The target is the enamine deaminase RidA from Pseudomonadota, possibly a single domain of it.

Target sequence: MKTIRSPRVAEAPPQTWSNMKVVNGYFHIAGMTGSGPKGEHPGDDMYIQAKSIFQKFKDLLEAAGGKMNDIMSITVYVTNLDENTEVWRARREFFTGDFPCSTLIEVKRVGSPQASPPLKVEINATGVIGAGG

Starting minibinder, 85 residues: SNKKDDYSKLTLTDEEMEKLAKKYEDKIKKGEAVTIPLKDVIDTDFDFTLEIVREKYDEDESLIFFMIKDENGEIIRYQQLLVKN

Backbone model:
């Protein structure tokens, strides 16, 4: 099992979690938030936060030798379901053709509990390197 | 439940991170964690600590983590710096 790191995506602190794992082509990307590589708050905008998350998926997948369309499934955790179409708007900028499966869930809080204002969205991803053709 | 404290201003500048990395270079290159009172680095009333750890990134570079921990040892904020070996 291989841990994937990208210089454009902040790593988790020691002994907490990994951003991405790959085994036999199968990958799992941990729940990402919109925060920047030095902990910068992404701004209080659902579209901007989702866009940042999808960029992190792209950067991690490139480091693993994959592509965005290798993603089979995402789980989208939002703090306000009424803003979900902003996540769709960001998603359309990163996928073409056949879009991944998607689960959408409203939760009370995501990501960095210290963030002010609170973060709005967290997304994980799974798939197979090379599956997107 | 207490009102959530605003920790968003508990941050280190790039210059502060670089100075700390240099100050503790010998210890963190050996894999030793360095823990100091946060108030030694940031003007704050919080009784928190800053923990500094260096890890290998690749053959040419290392990551230095700067972890702000509360009184219970929980990481409440963290930053990182990518440095050449």
């Amino acid at each position: 099992m291989k841990t994937i790191r990208s210089p454009r995506v902040a790593e988790a602190p020691p002994q907490t979690w990994s951003n991405m794992k790959v085994v036999n082509g199968y990958f799992h990307i941990a729940g990402m938030t919109g925060s920047g590589p030095k902990g910068e708050h992404p701004g209080d905008d659902m579209y901007i936060q989702a866009k940042s998350i999808f960029q992190k998926f792209k950067d991690l997948l490139e480091a693993a030798g994959g592509k965005m369309n290798d993603i089979m499934s995402i789980t989208v955790y939002v703090t306000n379901l009424d803003e979900n179409t902003e996540v769709w708007r960001a998603r359309r900028e990163f996928f073409t053709g056949d879009f991944p499966c998607s689960t959408l869930i409203e939760v009370k809080r995501v990501g960095s509990p210290q963030a002010s204002p609170p973060l709005k969205v967290e997304i994980n991803a799974t798939g197979v390197i090379g599956a997107g053709g | 439940s207490n009102k959530k404290d605003d920790y968003s201003k508990l941050t280190l500048t790039d210059e502060e991170m670089e100075k700390l990395a240099k100050k503790y270079e010998d210890k963190i290159k050996k894999g030793e964690a360095v823990t100091i009172p946060l108030k030694d680095v940031i003007d704050t009333d919080f009784d928190f600590t800053l923990e500094i750890v260096r890890e290998k990134y690749d053959e040419d570079e290392s990551l230095i983590f700067f972890m702000i921990k509360d009184e219970n040892g929980e990481i409440i904020r963290y930053q990182q710096l990518l440095v050449k070996n």

The site spans three loop regions of the target: Arg5 to Pro14, Lys38 to Gly43, and Gln114 to Pro117. All structures and outcomes here come from computation, not from measurements of binding. Each mutant is built from and compared with the reference, the best design so far. The first reference is the starting minibinder, which has no reliably predicted position on the target.

## Mutant 1

What do Y7W and T11N in the binder's N-terminal loop do alongside L82M in strand 4?

Result: Predicted affinity is about the same, and the reference stays. The binder still has no settled placement, so there are no contacts to interpret.

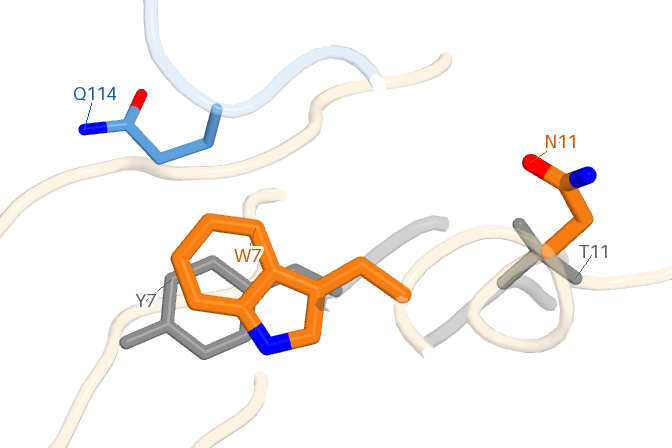
Y7W and T11N with target Gln114, showing old side chains in gray, new ones in orange and target residues in blue. The close-ups each come from a single predicted structure, whose polar contacts are dashed; the text counts only contacts that most of the models share.

## Mutant 2

How does the binder fare with Y57R, L63F and Q80M, in strands 2, 3 and 4?

Result: It is a poorer predicted binder. Neither it nor the reference docks convincingly, so contacts cannot explain the decline.

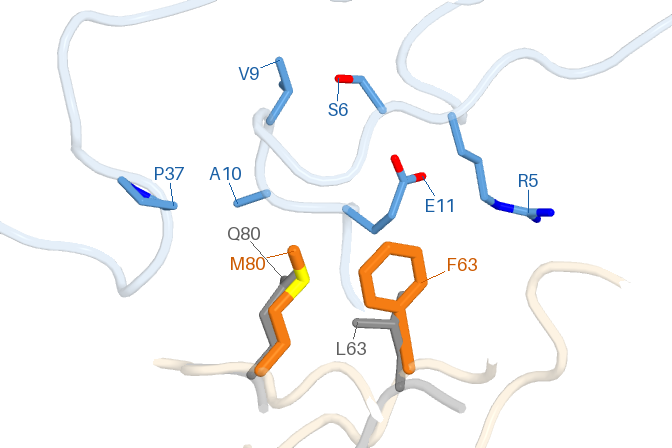
Q80M and L63F with target Arg5, Ala10, Glu11 and Pro37.

## Mutant 3

What follows from the loop replacements D6Y and F46K, with M17A in helix 1 and Q80S in strand 4?

Result: Predicted affinity is lower. Losing two hydrophobic side chains might disturb the binder's own packing, but there is no dependable interface to examine.

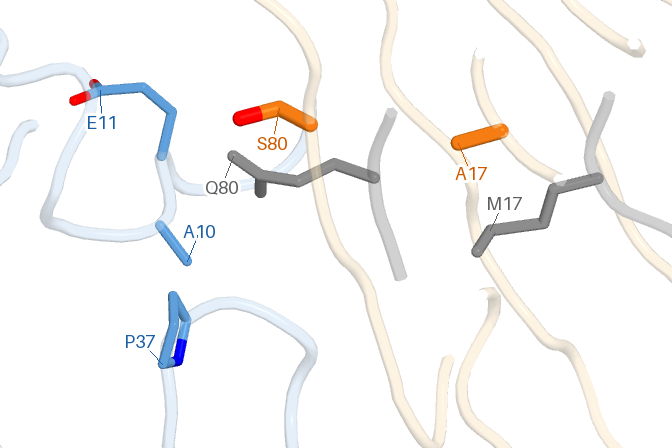
Q80S and M17A with target Ala10, Glu11 and Pro37.

## Mutant 4

What is the effect of D14E in helix 1, L63N in strand 3 and Y78V in strand 4?

Result: These make a poorer predicted binder. Its position remains uncertain, leaving the cause open.

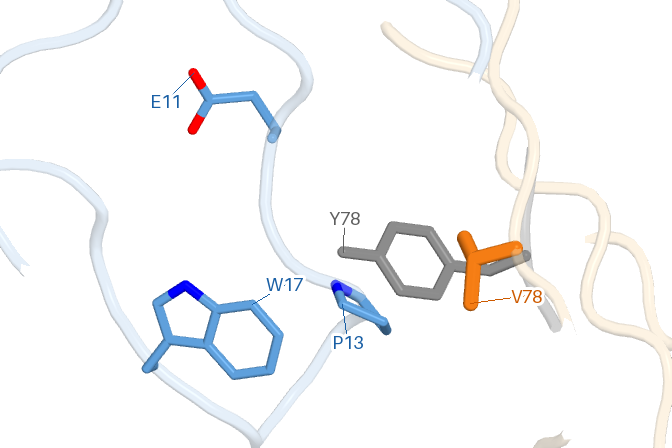
Y78V with target Glu11, Pro13 and Trp17.

## Mutant 5

What happens with K4R in the N-terminal loop, D14L in helix 1, E55D in strand 2 and R77P in strand 4?

Result: Predicted affinity is again lower, with no clear binding mode. Proline lacks the backbone NH used in strand pairing, which may contribute.

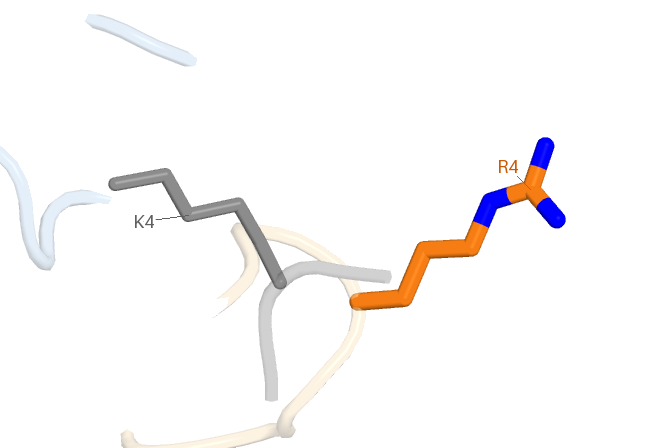
K4R, with the old binder overlaid on the new pose and no target residue near enough to draw.

## Mutant 6

How do V53L and Y57F in strand 2 combine with Q79D and Q80K in strand 4?

Result: The mutant is a poorer predicted binder, with no trustworthy contacts to show why. The starting design remains the reference.

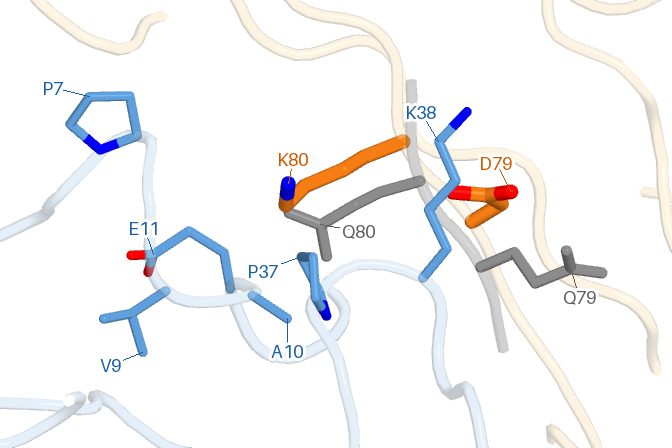
Q80K and Q79D with target Pro7, Ala10, Glu11 and Lys38.

## Mutant 7

What if the loop replacements Y7W and T11N come with Y78R in strand 4?

Result: Predicted affinity is far higher, and all three replacements enter the reference. A defined interface appears. Binder Trp7 rests against target Gly43. Binder Asn11 contacts target Glu40 and His41 and hydrogen bonds to the latter's backbone, a role suited to its small amide. Binder Arg78 lies against target Pro13, whose ring offers a surface for a long side chain.

Mutant 1 has the same loop replacements without benefit, which points to Y78R. However, that mutant also carries L82M, and the arginine may need the altered loop to help.

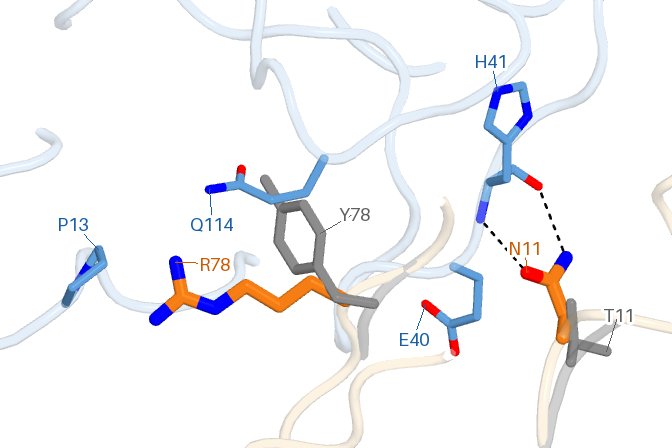
Y78R and T11N with target Pro13, Glu40, His41 and Gln114, the old binder overlaid on the new pose.

## Mutant 8

What comes of R77L and L81I, both in strand 4?

Result: This is a better predicted binder and becomes the reference. Binder Leu77 sits against target His41, as the arginine does, but gives up a hydrogen bond to the backbone of target Ser116. Binder residue 81 only grazes target Lys38 in either form.

Elsewhere, binder Asp5 gains a hydrogen bond from its backbone to target Ser116, binder Asp6 meets target Pro117, and binder Trp7 hydrogen bonds to the backbone of target Gln114. Binder Asn11 loses its packing against target His41. The shorter, uncharged leucine may leave room for the binder's loop to settle, though neither replacement is tested alone.

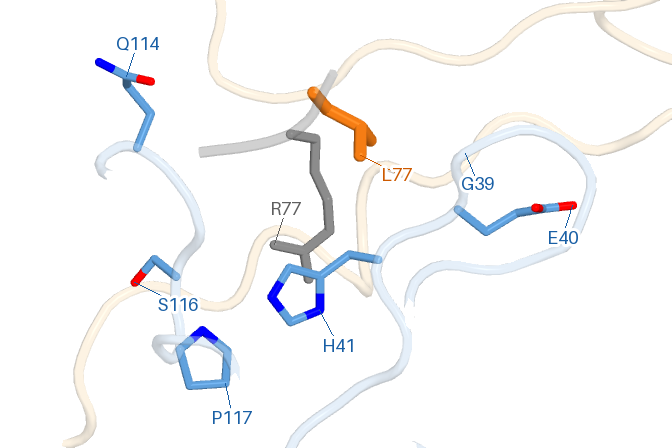
R77L with target Glu40, His41, Gln114, Ser116 and Pro117.

## Mutant 9

How does the design respond to E61R in strand 3 and I75L in the loop before strand 4?

Result: Predicted affinity is far lower, and the defined binding mode disappears. In the reference, binder Glu61 has no lasting target contact and binder Ile75 only brushes target Gln114, so direct contacts do not explain so large a loss.

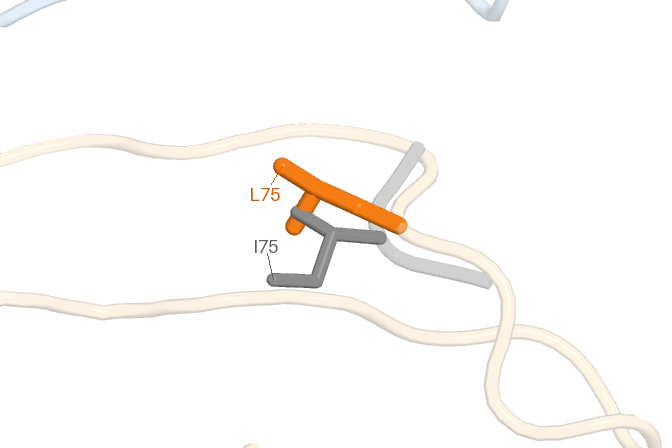
I75L overlaid on the reference pose, with no target residue near enough to draw.

## Mutant 10

What do D5Y in the N-terminal loop and Y57Q in strand 2 do?

Result: They give a poorer predicted binder. Binder residue 5 keeps its hydrogen bond to target Ser116, made through its own backbone. Binder Tyr57 both packs against target Arg5 and bonds to it through the binder backbone, whereas Gln57 hardly reaches it. Binder Gln80 also stops packing against target Lys38. Losing the aromatic ring, a good partner for arginine, seems the likelier cause.

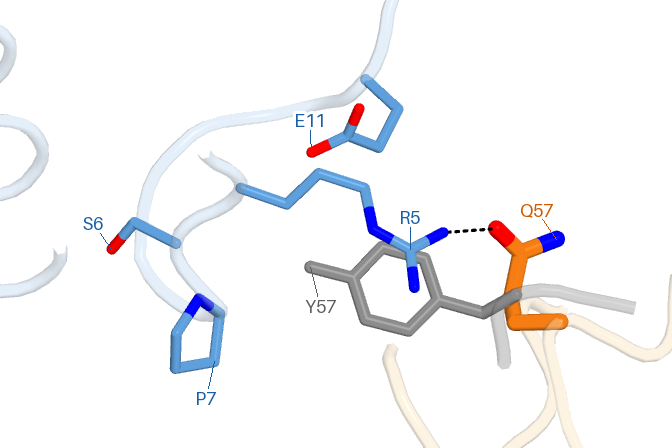
Y57Q with target Arg5, Ser6, Pro7 and Glu11.

## Mutant 11

What happens with D6F in the N-terminal loop, D14Y in helix 1, and R78Y and Q79K in strand 4?

Result: The mutant is a far poorer predicted binder and cannot be placed reliably. In the reference, binder Asp6 touches target Pro117, and binder Asp14 forms a salt bridge with target Lys38. Binder Arg78 contacts target Pro13 and hydrogen bonds to the backbone of target Glu11, while binder Gln79 lies along target Lys38 to Glu40. Removing an acid and adding a lysine beside target Lys38 is plausibly unfavorable, as is undoing Y78R.

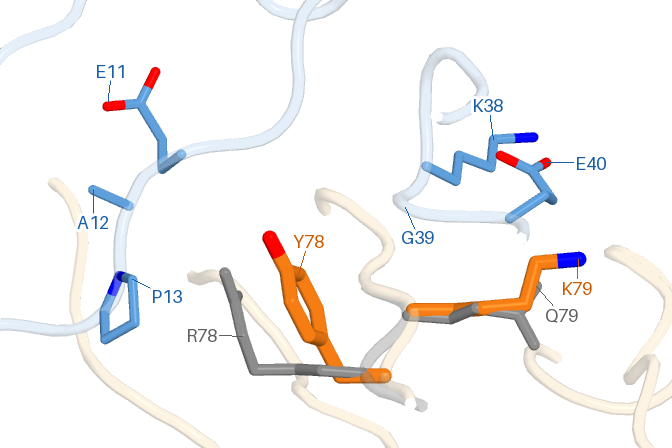
R78Y and Q79K overlaid on the reference pose, with target Glu11, Pro13, Lys38 and Glu40.

## Mutant 12

Where do K4Y in the N-terminal loop, Y57N in strand 2, and L77K and Q80Y in strand 4 leave the design?

Result: Predicted affinity is much lower, with no convincing docking. Binder Lys4 only skims target Ser116 in the reference, but binder Tyr57 and Leu77 meet target Arg5 and His41, respectively. Binder Gln80 links two target loops, packing against Ala10 and Lys38 and hydrogen bonding to the backbones of Glu11 and Lys38. A bulky tyrosine may fit that space badly, although its share of the loss is unknown.

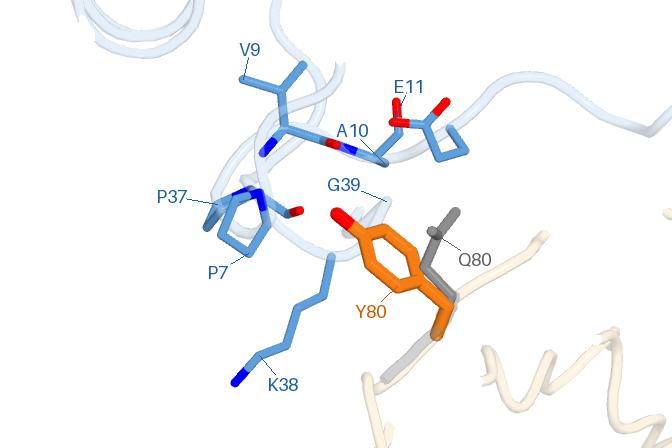
Q80Y overlaid on the reference pose, with target Ala10, Glu11, Pro37 and Lys38.

## Mutant 13

What about two tyrosines in the N-terminal loop, D5Y and N11Y?

Result: A far poorer predicted binder emerges, its placement uncertain. In the reference, binder Asp5 bonds through its backbone to target Ser116, while binder Asn11 touches target Glu40 and bonds to the backbone of target His41. Since binder Tyr5 keeps its bond in mutant 10, suspicion falls on N11Y, which trades a compact amide for a large ring.

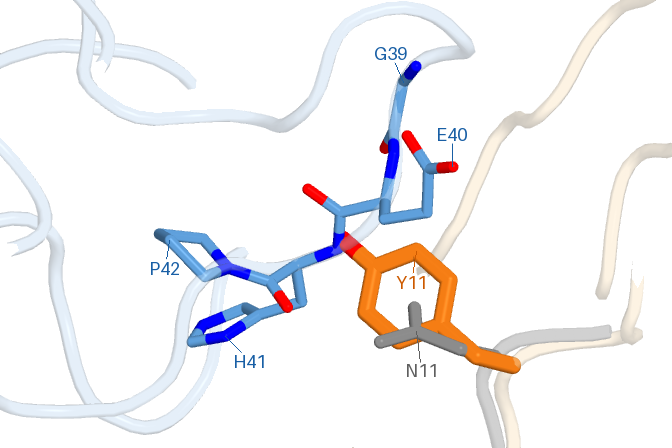
N11Y overlaid on the reference pose, with target Gly39, Glu40, His41 and Pro42.

## Mutant 14

How do the loop replacements N11H and I75F fare with L82F in strand 4?

Result: Predicted affinity is far lower, and no clear interface remains. Histidine can hydrogen bond, but may not match the geometry of binder Asn11 at the backbone of target His41. Binder Ile75 and Leu82 make only glancing contact with target Gln114 and Pro7 in the reference, though phenylalanines could crowd those spots.

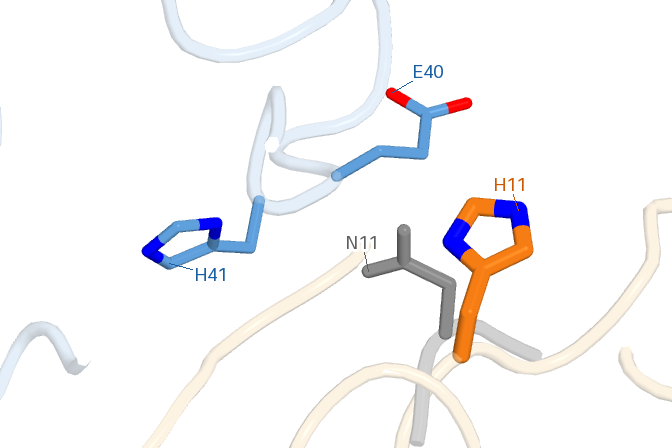
N11H overlaid on the reference pose, with target Glu40 and His41.

## Mutant 15

What is the effect of K3S, D43K and N72K in loops, plus I28L in helix 1?

Result: Predicted affinity is higher, and all four replacements join the reference. Binder Ser3 lightly touches target Ser116, where Lys3 has no steady contact. The other three positions make no lasting target contact before or after. Binder Ile76 now packs against target Gln114. The benefit may be indirect, through loop shape or charge, and cannot be assigned to one replacement.

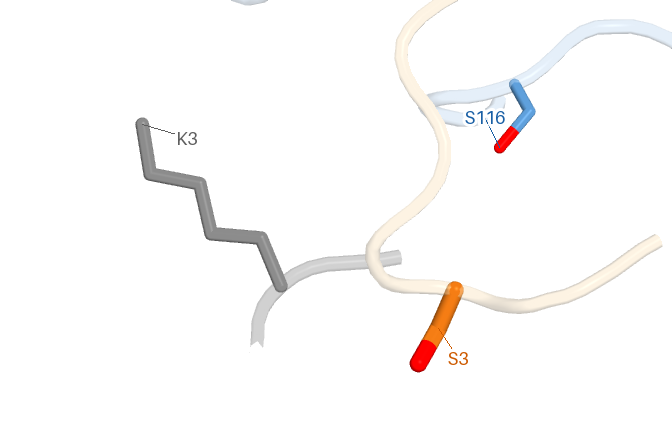
K3S with target Ser116, the old binder overlaid on the new pose.

## Mutant 16

What follows from S1N, D6I and N11L in the N-terminal loop, with L77Q in strand 4?

Result: This is a much poorer predicted binder, without a settled position. Binder Ser1 has no steady partner in the reference, but binder Asp6 meets target Pro117, and binder Asn11 and Leu77 both engage target His41. A leucine side chain cannot hydrogen bond, so N11L is a plausible contributor, consistent with mutants 13 and 14.

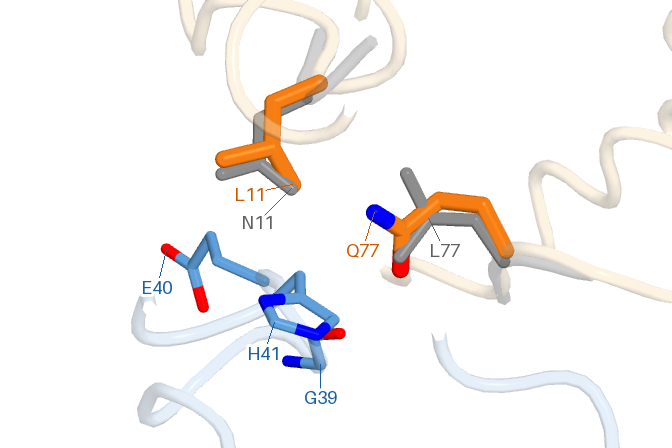
N11L and L77Q overlaid on the reference pose, with target Gly39, Glu40 and His41.

## Mutant 17

What do two new charges do, W7D in the N-terminal loop and L63K in strand 3?

Result: Predicted affinity is far lower, although the binder still docks. Binder Lys63 retains the leucine's contact with target Glu11 and adds a salt bridge. Binder Asp7 keeps the packing and backbone pairing with target Ser116, adds another hydrogen bond there and touches target His41. However, it loses the tryptophan's packing against target Ala115 and its bond to the backbone of target Gln114. Binder Asp14 also stops packing against target Lys38. The new polar contacts apparently fail to repay the lost nonpolar surface, perhaps because charged groups are costly to remove from water.

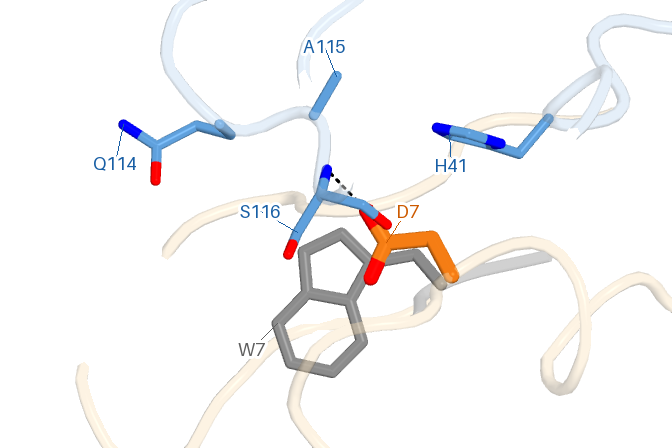
W7D with target His41, Gln114, Ala115 and Ser116.

## Mutant 18

How does the binder fare with D14L in helix 1, L63T in strand 3, E74F in a loop and L82V in strand 4?

Result: It is a far poorer predicted binder, with no dependable placement. Leucine cannot reproduce the salt bridge from binder Asp14 to target Lys38. Shortening binder Leu63 and Leu82 may also weaken packing against target Glu11 and Pro7. Binder Glu74 only brushes target Gln114 in the reference.

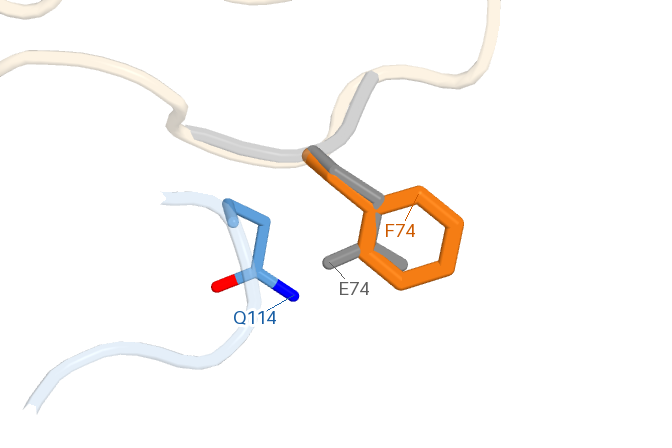
E74F overlaid on the reference pose, with target Gln114.

## The resulting design

Mutant 15 is the best overall, a far better predicted binder than the start, with a confidently modelled interface. It carries K3S, Y7W, T11N, I28L, D43K, N72K, R77L, Y78R and L81I.

Final sequence: SNSKDDWSKLNLTDEEMEKLAKKYEDKLKKGEAVTIPLKDVIKTDFDFTLEIVREKYDEDESLIFFMIKDEKGEIILRQQILVKN

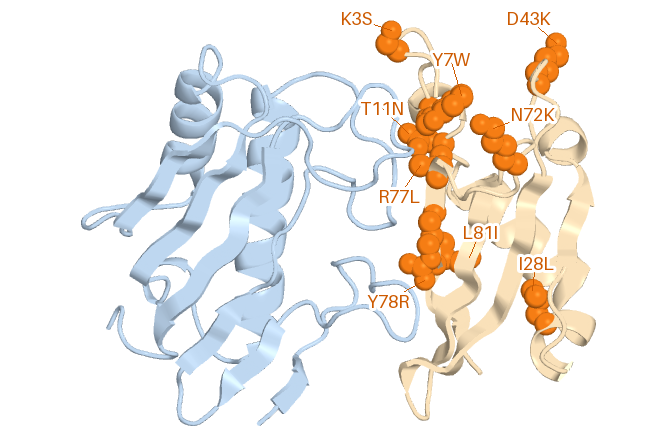
The whole final complex, with the target pale blue, the binder pale orange and side chains that differ from the start as orange spheres.

## What this target wants

The predictions favor a binder that combines packing with hydrogen bonds to the backbone of the target's loops. In the binder's N-terminal loop, that means a large aromatic hydrogen bond donor, Trp7, against target Gln114 to Ser116, and a compact amide, Asn11, at target Glu40 and His41.

In strand 4, they favor nonpolar binder Leu77 against target His41 and a long donor, binder Arg78, at target Glu11 and Pro13. The neutral amides of binder Gln79 and Gln80 lie beside target Lys38, which pairs with an acid, binder Asp14. Aromatic Tyr57 and aliphatic Leu63 and Leu82 of the binder cover target Arg5, Glu11 and Pro7, respectively.

The predictions disfavor bulky or nonpolar substitutes for binder Asn11, removal of the acid facing target Lys38, small polar residues at binder position 57, and trading binder Trp7 and Leu63 together for charges. Because every mutant combines replacements, these preferences for individual positions remain inferences.